Nanobody variants against Replication factor A protein 3

The target is Replication factor A protein 3 from Agaricomycetes.

Target sequence: MSNGIEQEVTPRVNSALLSNFQGRTIRLACKLVKFNDNGSLTVSAADGGQVVVQLVGEHEPISDTYLEIVGKVMDPTTIQMRGCIGLGADLDMKLVNDTINLIHDERFYGRMFSY

Starting nanobody, numbered sequentially rather than by an antibody scheme: EVQLVESGGGLVQPGGSLRLSCAASGRTSSIKYYAWYRQAPGKGRELVAGIFTGFFLKYADSVKGRFTISRDNAKNTLYLQMNSLRPEDTAVYYCAAASSSGLPYPNISPSDMDYWGQGTLVTVSS

Co-folded model of the target and the binder:
Amino acid sequence: MSNGIEQEVTPRVNSALLSNFQGRTIRLACKLVKFNDNGSLTVSAADGGQVVVQLVGEHEPISDTYLEIVGKVMDPTTIQMRGCIGLGADLDMKLVNDTINLIHDERFYGRMFSY
Amino acid sequence: EVQLVESGGGLVQPGGSLRLSCAASGRTSSIKYYAWYRQAPGKGRELVAGIFTGFFLKYADSVKGRFTISRDNAKNTLYLQMNSLRPEDTAVYYCAAASSSGLPYPNISPSDMDYWGQGTLVTVSS
Repeated sequence: MSNGIEQEVTPRVNSALLSNFQGRTIRLACKLVKFNDNGSLTVSAADGGQVVVQLVGEHEPISDTYLEIVGKVMDPTTIQMRGCIGLGADLDMKLVNDTINLIHDERFYGRMFSY
Repeated sequence: EVQLVESGGGLVQPGGSLRLSCAASGRTSSIKYYAWYRQAPGKGRELVAGIFTGFFLKYADSVKGRFTISRDNAKNTLYLQMNSLRPEDTAVYYCAAASSSGLPYPNISPSDMDYWGQGTLVTVSS
């Protein structure tokens, strides 16, 4: 049973966590890898896993190499983009990934959010 | 088929500005990738700036902060605003476009483009 705070939060995830969030909106720190033939993108998440990003609608232009994509998880390797924020030209993806894994670590999650 | 026609080139002093335009006509609905390339005498064409999927912008390092790419969808026109021009910016500037075939990133070469304009000359000289 989720609480209202968690339902309103858009969690930051890596590629390995996507299957846990199917149907939900998440934030994915990533690096653009290529433009696909069907108009989607391939990105590399903080853990190095590749994720297909479906582009729907219009979005504000972005020029950064590293991105945070806000999107709905469609399946374990695919998200549908709802928004995108530039993260600059250089990002420590190991630090980002370690932080994501700490936030989702059940040892910390249970102790920090047990009431 | 897509036709691209550039305009706005000319002679300008160092430090000056120019705005290039590229009018696109024909079956443009399939075009997802627009770019400006330039070619200096005796050199190959190099990417100056691109706007991909209407969303991703890419600039050559040599023009970052000085050049701005944009597109007016209603007029079907691609623009390149060039500020703080330098003699090394002297080249023929080409408008280029491609359909939604996949593109590797960041290495987007002239061979990835399907359509080209005839070019417009920019000369930066005192």

All structures here, and all judgments that an edit strengthens, weakens or preserves binding, are computed rather than measured.

In round 1, when Phe56Leu is introduced into the starting design, predicted binding to the target declines. Phe56, in the binder's CDR2, lies against a hydrophobic patch of target Leu32, Phe35, Leu41, Ile62 and Leu67. The variant cannot be placed reliably on the target, but leucine may be too small to cover this patch. The starting sequence remains the working design.

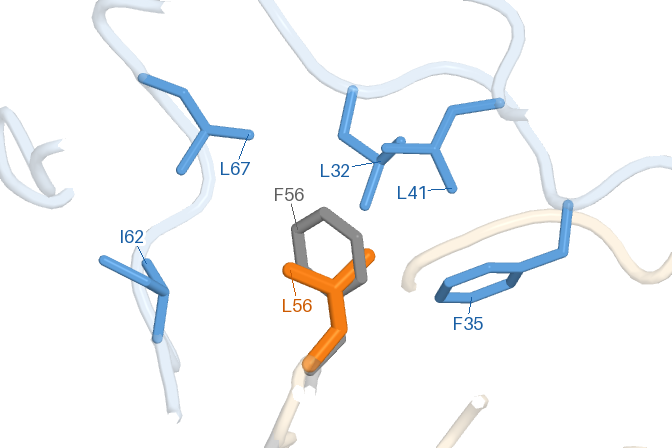
Phe56Leu beside target Leu32, Phe35, Leu41, Ile62 and Leu67, with the old side chain gray, the new one orange and target residues blue. Throughout, dashed lines are the polar contacts of just the one model drawn; a bond that most other predictions lack is treated as absent in the text.

In round 2, where Tyr33Glu and Tyr105Ser are made together, the binder's predicted affinity slips. Tyr33 in CDR1 and Tyr105 in CDR3 both rest on target Phe35, and Tyr105 also meets target Leu32 and forms a backbone hydrogen bond with target Val33. The new contacts are uncertain. Losing aromatic packing is a plausible cause, though neither edit can be singled out.

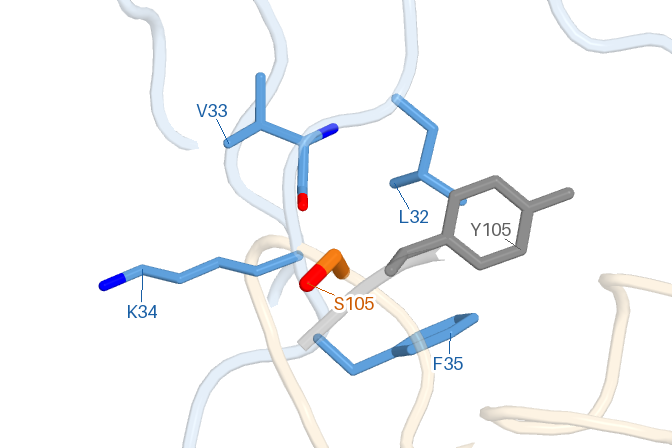
Tyr105Ser, laid onto the earlier design's pose, with target Leu32, Val33, Lys34 and Phe35.

For the Phe56Arg variant of round 3, computed affinity falls relative to the working design. No dependable model shows where the arginine goes. It would bring a charge to the nonpolar surface around target Leu41, Ile62 and Leu67, which probably offers little compensation for the water it must shed.

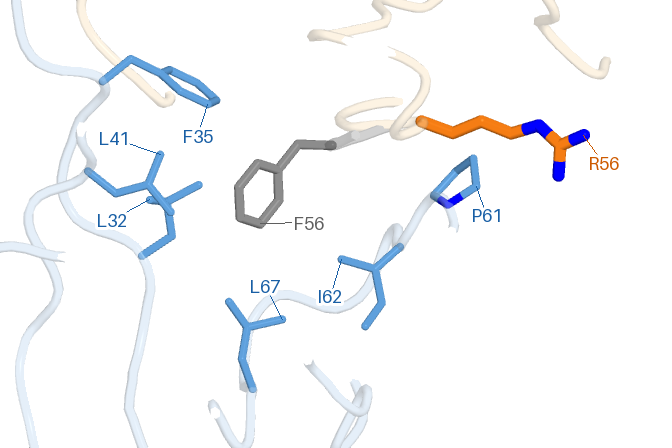
Phe56Arg, laid onto the earlier design's pose, near target Phe35, Leu41, Ile62 and Leu67.

As a variant of the working design, Gly102Arg in round 4 is predicted to be a weaker binder. Gly102, in CDR3, hydrogen-bonds through its backbone to target Asp37. Arginine might seem a natural partner for that acid, but its bulk, or repulsion from target Lys34, may count against it. The variant's position is too uncertain to tell.

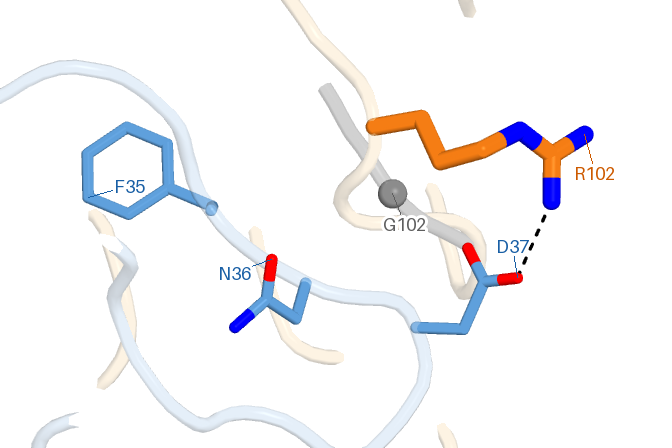
Gly102Arg with target Phe35, Asn36 and Asp37.

Round 5 combines Phe56Met and Ser100Tyr, and in the prediction this variant seems to bind less strongly than the working design. Methionine replaces the ring on the hydrophobic patch with a flexible chain, while Ser100 in CDR3 only grazes target Asp37 to begin with. The new arrangement is unresolved. The earlier edits at position 56 make methionine the likelier cause, without isolating it.

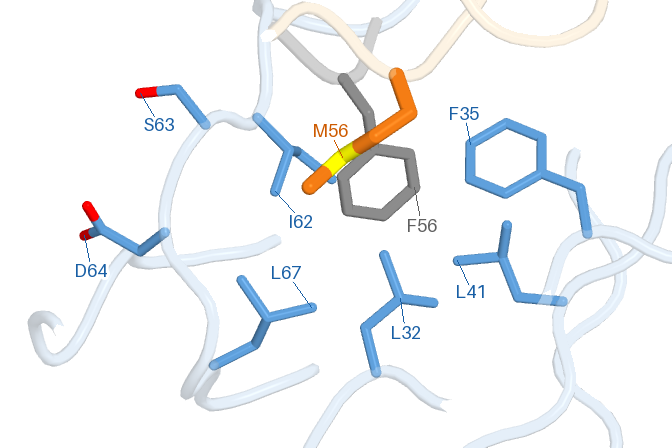
Phe56Met among target Leu32, Phe35, Leu41, Ile62 and Leu67.

When Phe55Trp and Leu103Trp are introduced in round 6, modelled binding declines. Binder Phe55 contacts target His59, Glu60, Ile62, Met81 and Cys84, and pairs its backbone with that of Ile62. Binder Leu103 has both packing and a backbone hydrogen bond with target Phe35. Tryptophan may crowd either site, although the variant yields no trustworthy complex to check.

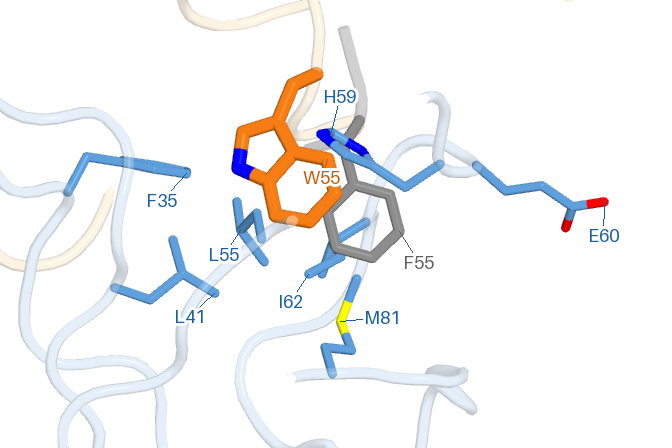
Phe55Trp with target Leu55, His59, Glu60, Ile62 and Met81.

In round 7, where Gly102Asp is made, predicted affinity climbs sharply. Glycine offers only a backbone hydrogen bond to target Asp37. Aspartate forms a salt bridge with target Lys34, lies against Lys34 and Asn36, and hydrogen-bonds to the backbone of Asp37. These gains appear to outweigh the like charge of Asp37 nearby. Elsewhere, binder Lys32 now meets target Gly39 and binder Phe52 meets target Gly39 and Ser40, while binder Phe55 gives up packing with target Glu60, Ile62 and Met81. Gly102Asp is carried into the working design.

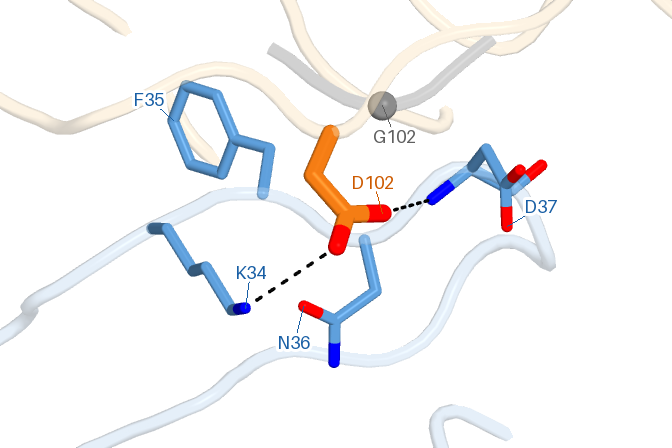
Gly102Asp with target Lys34, Phe35, Asn36 and Asp37.

For the Phe52Ile variant of round 8, expected affinity falls far below that of the working design. Phe52, in CDR2, spans target Phe35, Gly39, Ser40 and Leu41. The isoleucine cannot be located with confidence, but a shorter, branched side chain presumably fails to cover the same surface despite being hydrophobic.

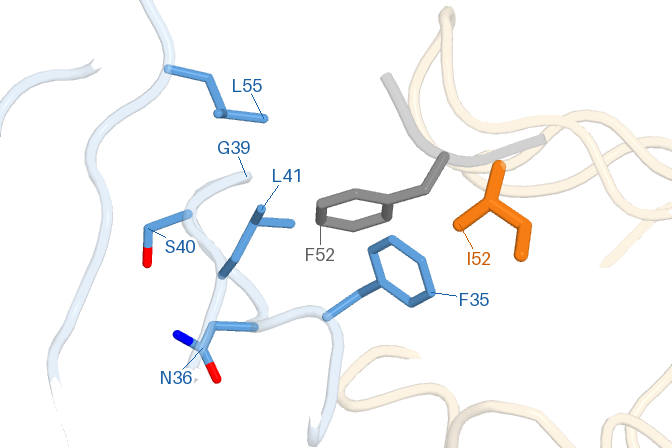
Phe52Ile with target Phe35, Gly39, Ser40 and Leu41.

As a variant of the working design, Tyr105Leu in round 9 is predicted to be a much weaker binder. Tyr105 sits against target Leu32, Phe35 and Thr65, and hydrogen-bonds to Thr65 in addition to its backbone pairing with target Val33. Leucine has neither ring nor hydroxyl, and either loss could matter. Its own contacts remain unknown.

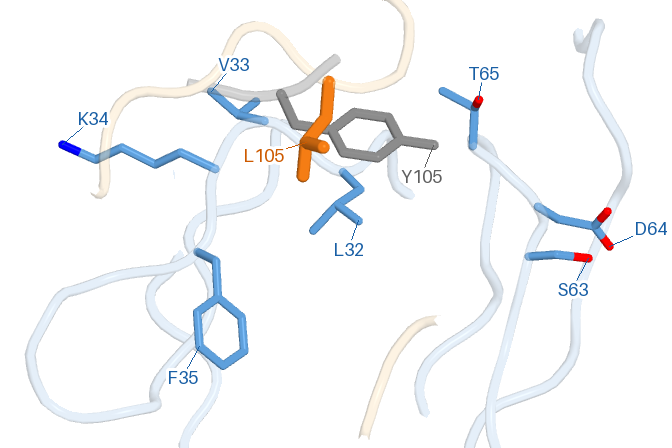
Tyr105Leu with target Leu32, Val33, Phe35 and Thr65.

Round 10 pairs Phe56Arg with Leu57Gly, and the modelled variant seems to bind far less strongly than the working design. Before the edits, Phe56 contacts target Phe35, Leu41, Leu55, Leu67, Met81 and Cys84, and binder Leu57 runs along target Pro61, Ile62 and Ser63, sharing a backbone hydrogen bond with Ile62. No clear binding mode emerges afterward. Arginine is already unfavorable alone in round 3, and glycine may add to the cost by loosening the paired backbone.

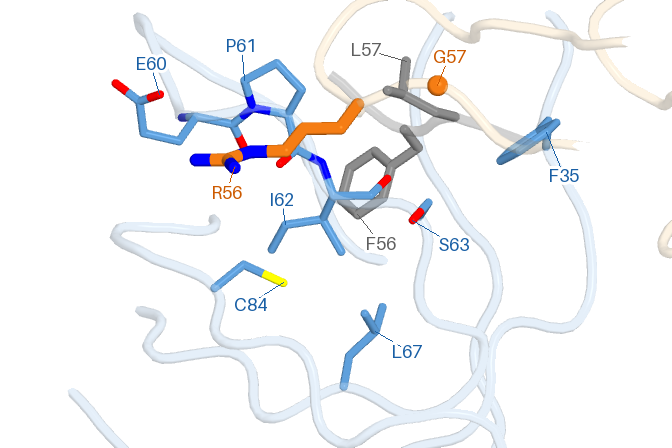
Phe56Arg and Leu57Gly, laid onto the earlier design's pose, with target Phe35, Pro61, Ile62, Ser63 and Leu67.

When Asp102Gln and Leu103Asn are introduced in round 11, predicted binding declines steeply. Glutamine removes the charge that pairs with target Lys34, and asparagine puts a polar amide where leucine covers target Phe35. Both are plausible costs, but the edits come together and the resulting geometry is unreliable, so their shares cannot be separated.

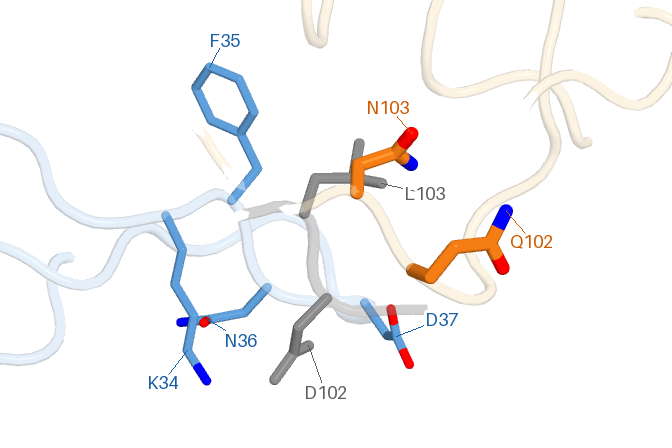
Asp102Gln and Leu103Asn with target Lys34, Phe35, Asn36 and Asp37.

In round 12, where Ser100Arg and Ser101Tyr are made, computed affinity drops a long way. Both CDR3 serines only brush target Asp37, and Ser101 also skims target Phe35. These light contacts do not explain so large a loss, and the variant has no well-defined placement. The larger side chains may disturb the loop that presents binder Asp102.

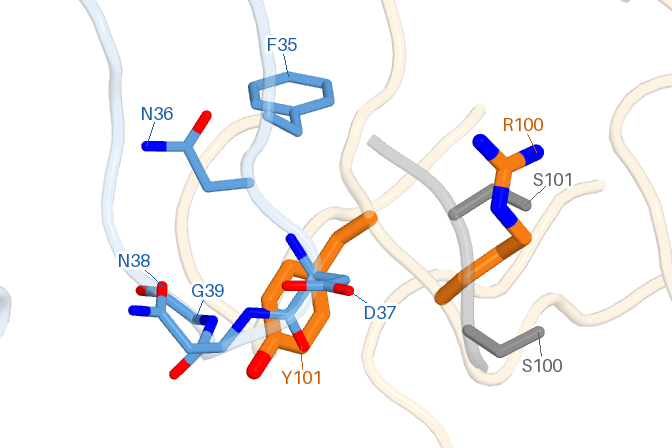
Ser100Arg and Ser101Tyr, laid onto the earlier design's pose, with target Phe35 through Gly39.

For the Tyr33Pro variant of round 13, predicted affinity falls heavily relative to the working design. Proline removes a ring that rests on target Phe35, and it also restricts the backbone and lacks an amide hydrogen. Lost packing or a distorted CDR1 could be responsible, but the model is too uncertain to distinguish them.

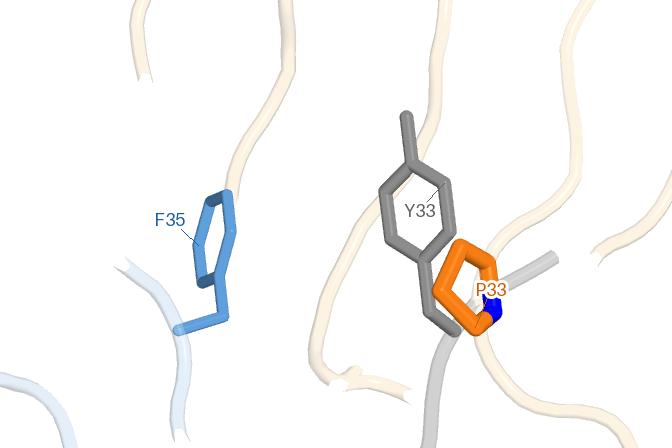
Tyr33Pro beside target Phe35.

In round 14, the variant with Lys32Tyr and Tyr33Phe is predicted to be a stronger binder than the working design. At binder position 32, the lysine's contact with target Gly39 gives way to tyrosine lying against target Asp37. Phe33 keeps the contact with target Phe35, suggesting that this packing does not need the hydroxyl. The new ring at 32 may supply the gain, but neither edit is tested alone. Both join Gly102Asp in the working design.

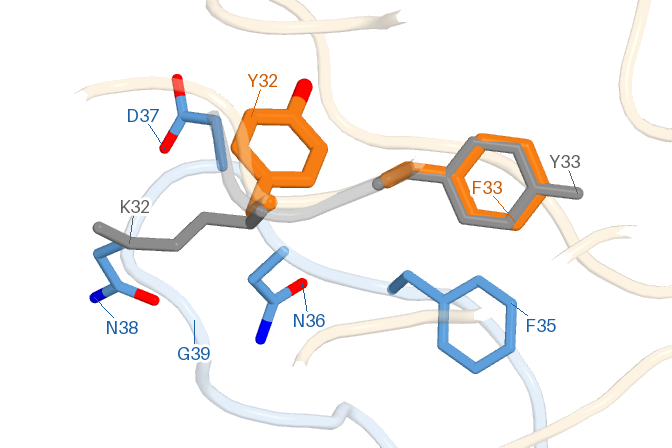
Lys32Tyr and Tyr33Phe with target Phe35, Asp37 and Gly39.

Round 15 makes Gly54Leu and Ser100Tyr, and by prediction the variant seems to bind about as strongly as the working design. Before and after, binder position 54 only grazes target Pro61, and position 100 only grazes target Asp37. Binder Tyr32 picks up a contact with target Asn36, to no evident benefit. Both edited positions appear peripheral enough to accept these larger residues, and neither edit is kept.

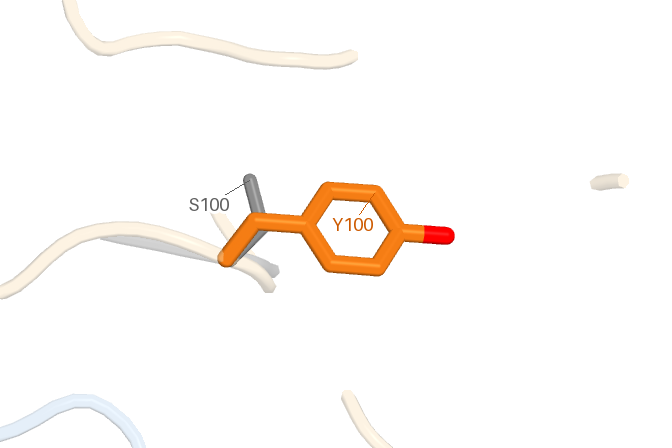
Ser100Tyr, with no target residue close enough to be drawn.

When Phe52Ile is introduced in round 16, now alongside the edited CDR1, predicted binding again declines sharply. Phenylalanine reaches target Phe35, Gly39, Ser40, Leu41 and Leu55, whereas isoleucine retains only Phe35. Binder Phe33 also loses target Phe35, and binder Phe56 loses target Leu55 and Cys84. This suggests that the ring at 52 both covers the target and helps seat the rings around it.

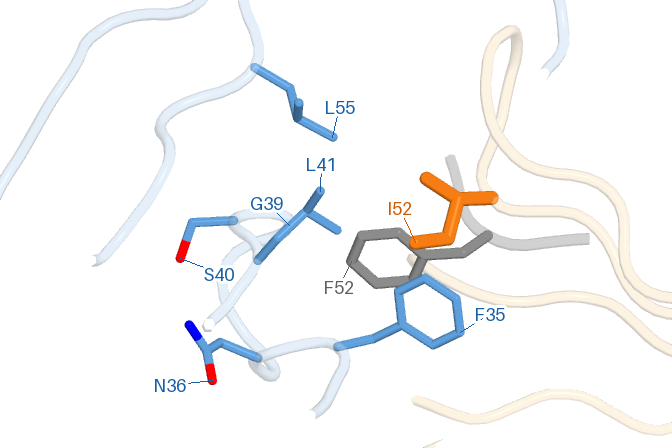
Phe52Ile with target Phe35, Gly39, Ser40, Leu41 and Leu55.

In round 17, where Thr53Arg and Phe55Tyr are made in CDR2, expected affinity climbs. Thr53 simply rests on target Gly39, while the longer arginine lies against target Gly39 and Leu55 and hydrogen-bonds to the backbone of each. At binder position 55, tyrosine keeps the contact with target His59 and the backbone bond with target Ile62, and trades target Glu58 for the nonpolar Leu55 and Met81. The added hydrogen bonds, the more hydrophobic packing or both may account for the gain. Both edits enter the working design.

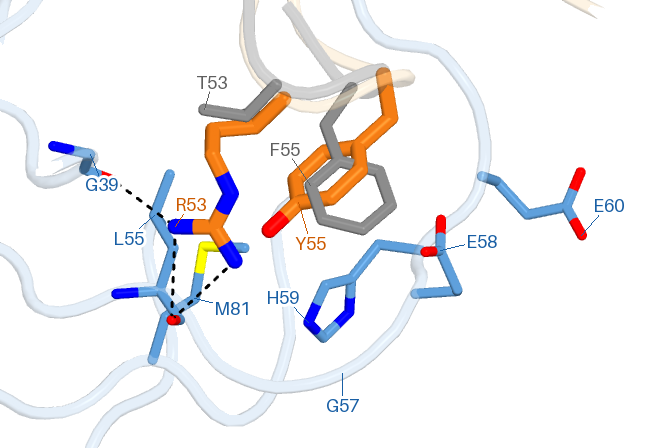
Thr53Arg and Phe55Tyr with target Gly39, Leu55, Glu58, His59 and Met81.

For the Tyr55His and Asp102Thr variant of round 18, computed affinity falls far below that of the working design. Histidine keeps target Leu55, His59 and the backbone bond with Ile62, but exchanges target Met81 for Glu58. Threonine still touches target Lys34, but without the salt bridge or the hydrogen bond to target Asp37, and binder Phe52 loses target Leu41. The missing charge is a likely contributor given round 7, though histidine may share the cost. Neither edit is kept.

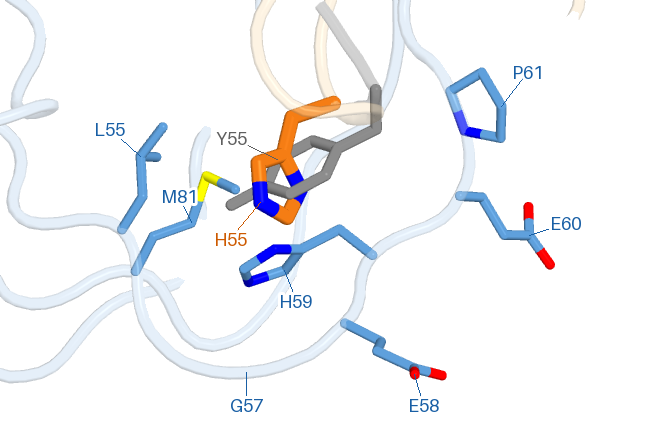
Tyr55His with target Leu55, Glu58, His59 and Met81.

The best design overall is that of round 17, which is predicted to bind far better than the start and has a confidently modelled interface. It carries Lys32Tyr, Tyr33Phe, Thr53Arg, Phe55Tyr and Gly102Asp.

Final sequence: EVQLVESGGGLVQPGGSLRLSCAASGRTSSIYFYAWYRQAPGKGRELVAGIFRGYFLKYADSVKGRFTISRDNAKNTLYLQMNSLRPEDTAVYYCAAASSSDLPYPNISPSDMDYWGQGTLVTVSS

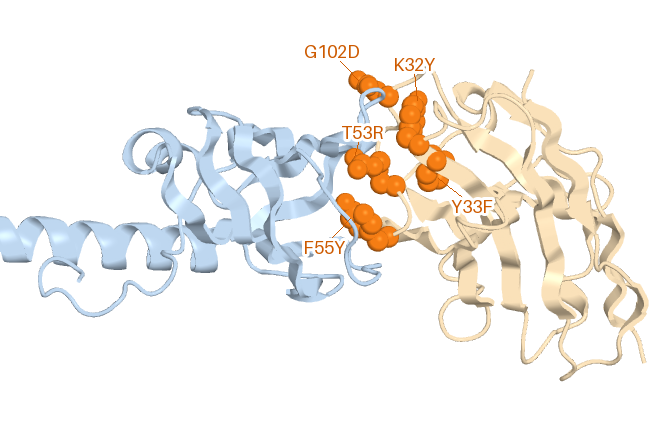
The whole final complex, with the target pale blue, the binder pale orange and side chains that differ from the start as orange spheres.

Against this target, the predictions favor aromatic side chains around target Phe35 and the adjoining hydrophobic surface: phenylalanine at binder positions 52 and 56, tyrosine at 105, and phenylalanine or tyrosine at 33. Backbone hydrogen bonds frame this packing, from binder Tyr55 and Leu57 to target Ile62, and from binder Leu103 and Tyr105 to target Phe35 and Val33. The clearest single gain is aspartate at binder position 102, opposite target Lys34. Binder Tyr32 with Phe33, and Arg53 with Tyr55, are favored as pairs.

The predictions disfavor replacing the central rings with aliphatic, small polar or charged residues, and disfavor arginine at 102. Variants that trade Asp102 for a neutral residue also fare poorly, as do tryptophans at both 55 and 103, and Arg100 combined with Tyr101. Leucine at 54 with tyrosine at 100 is tolerated but brings no predicted gain.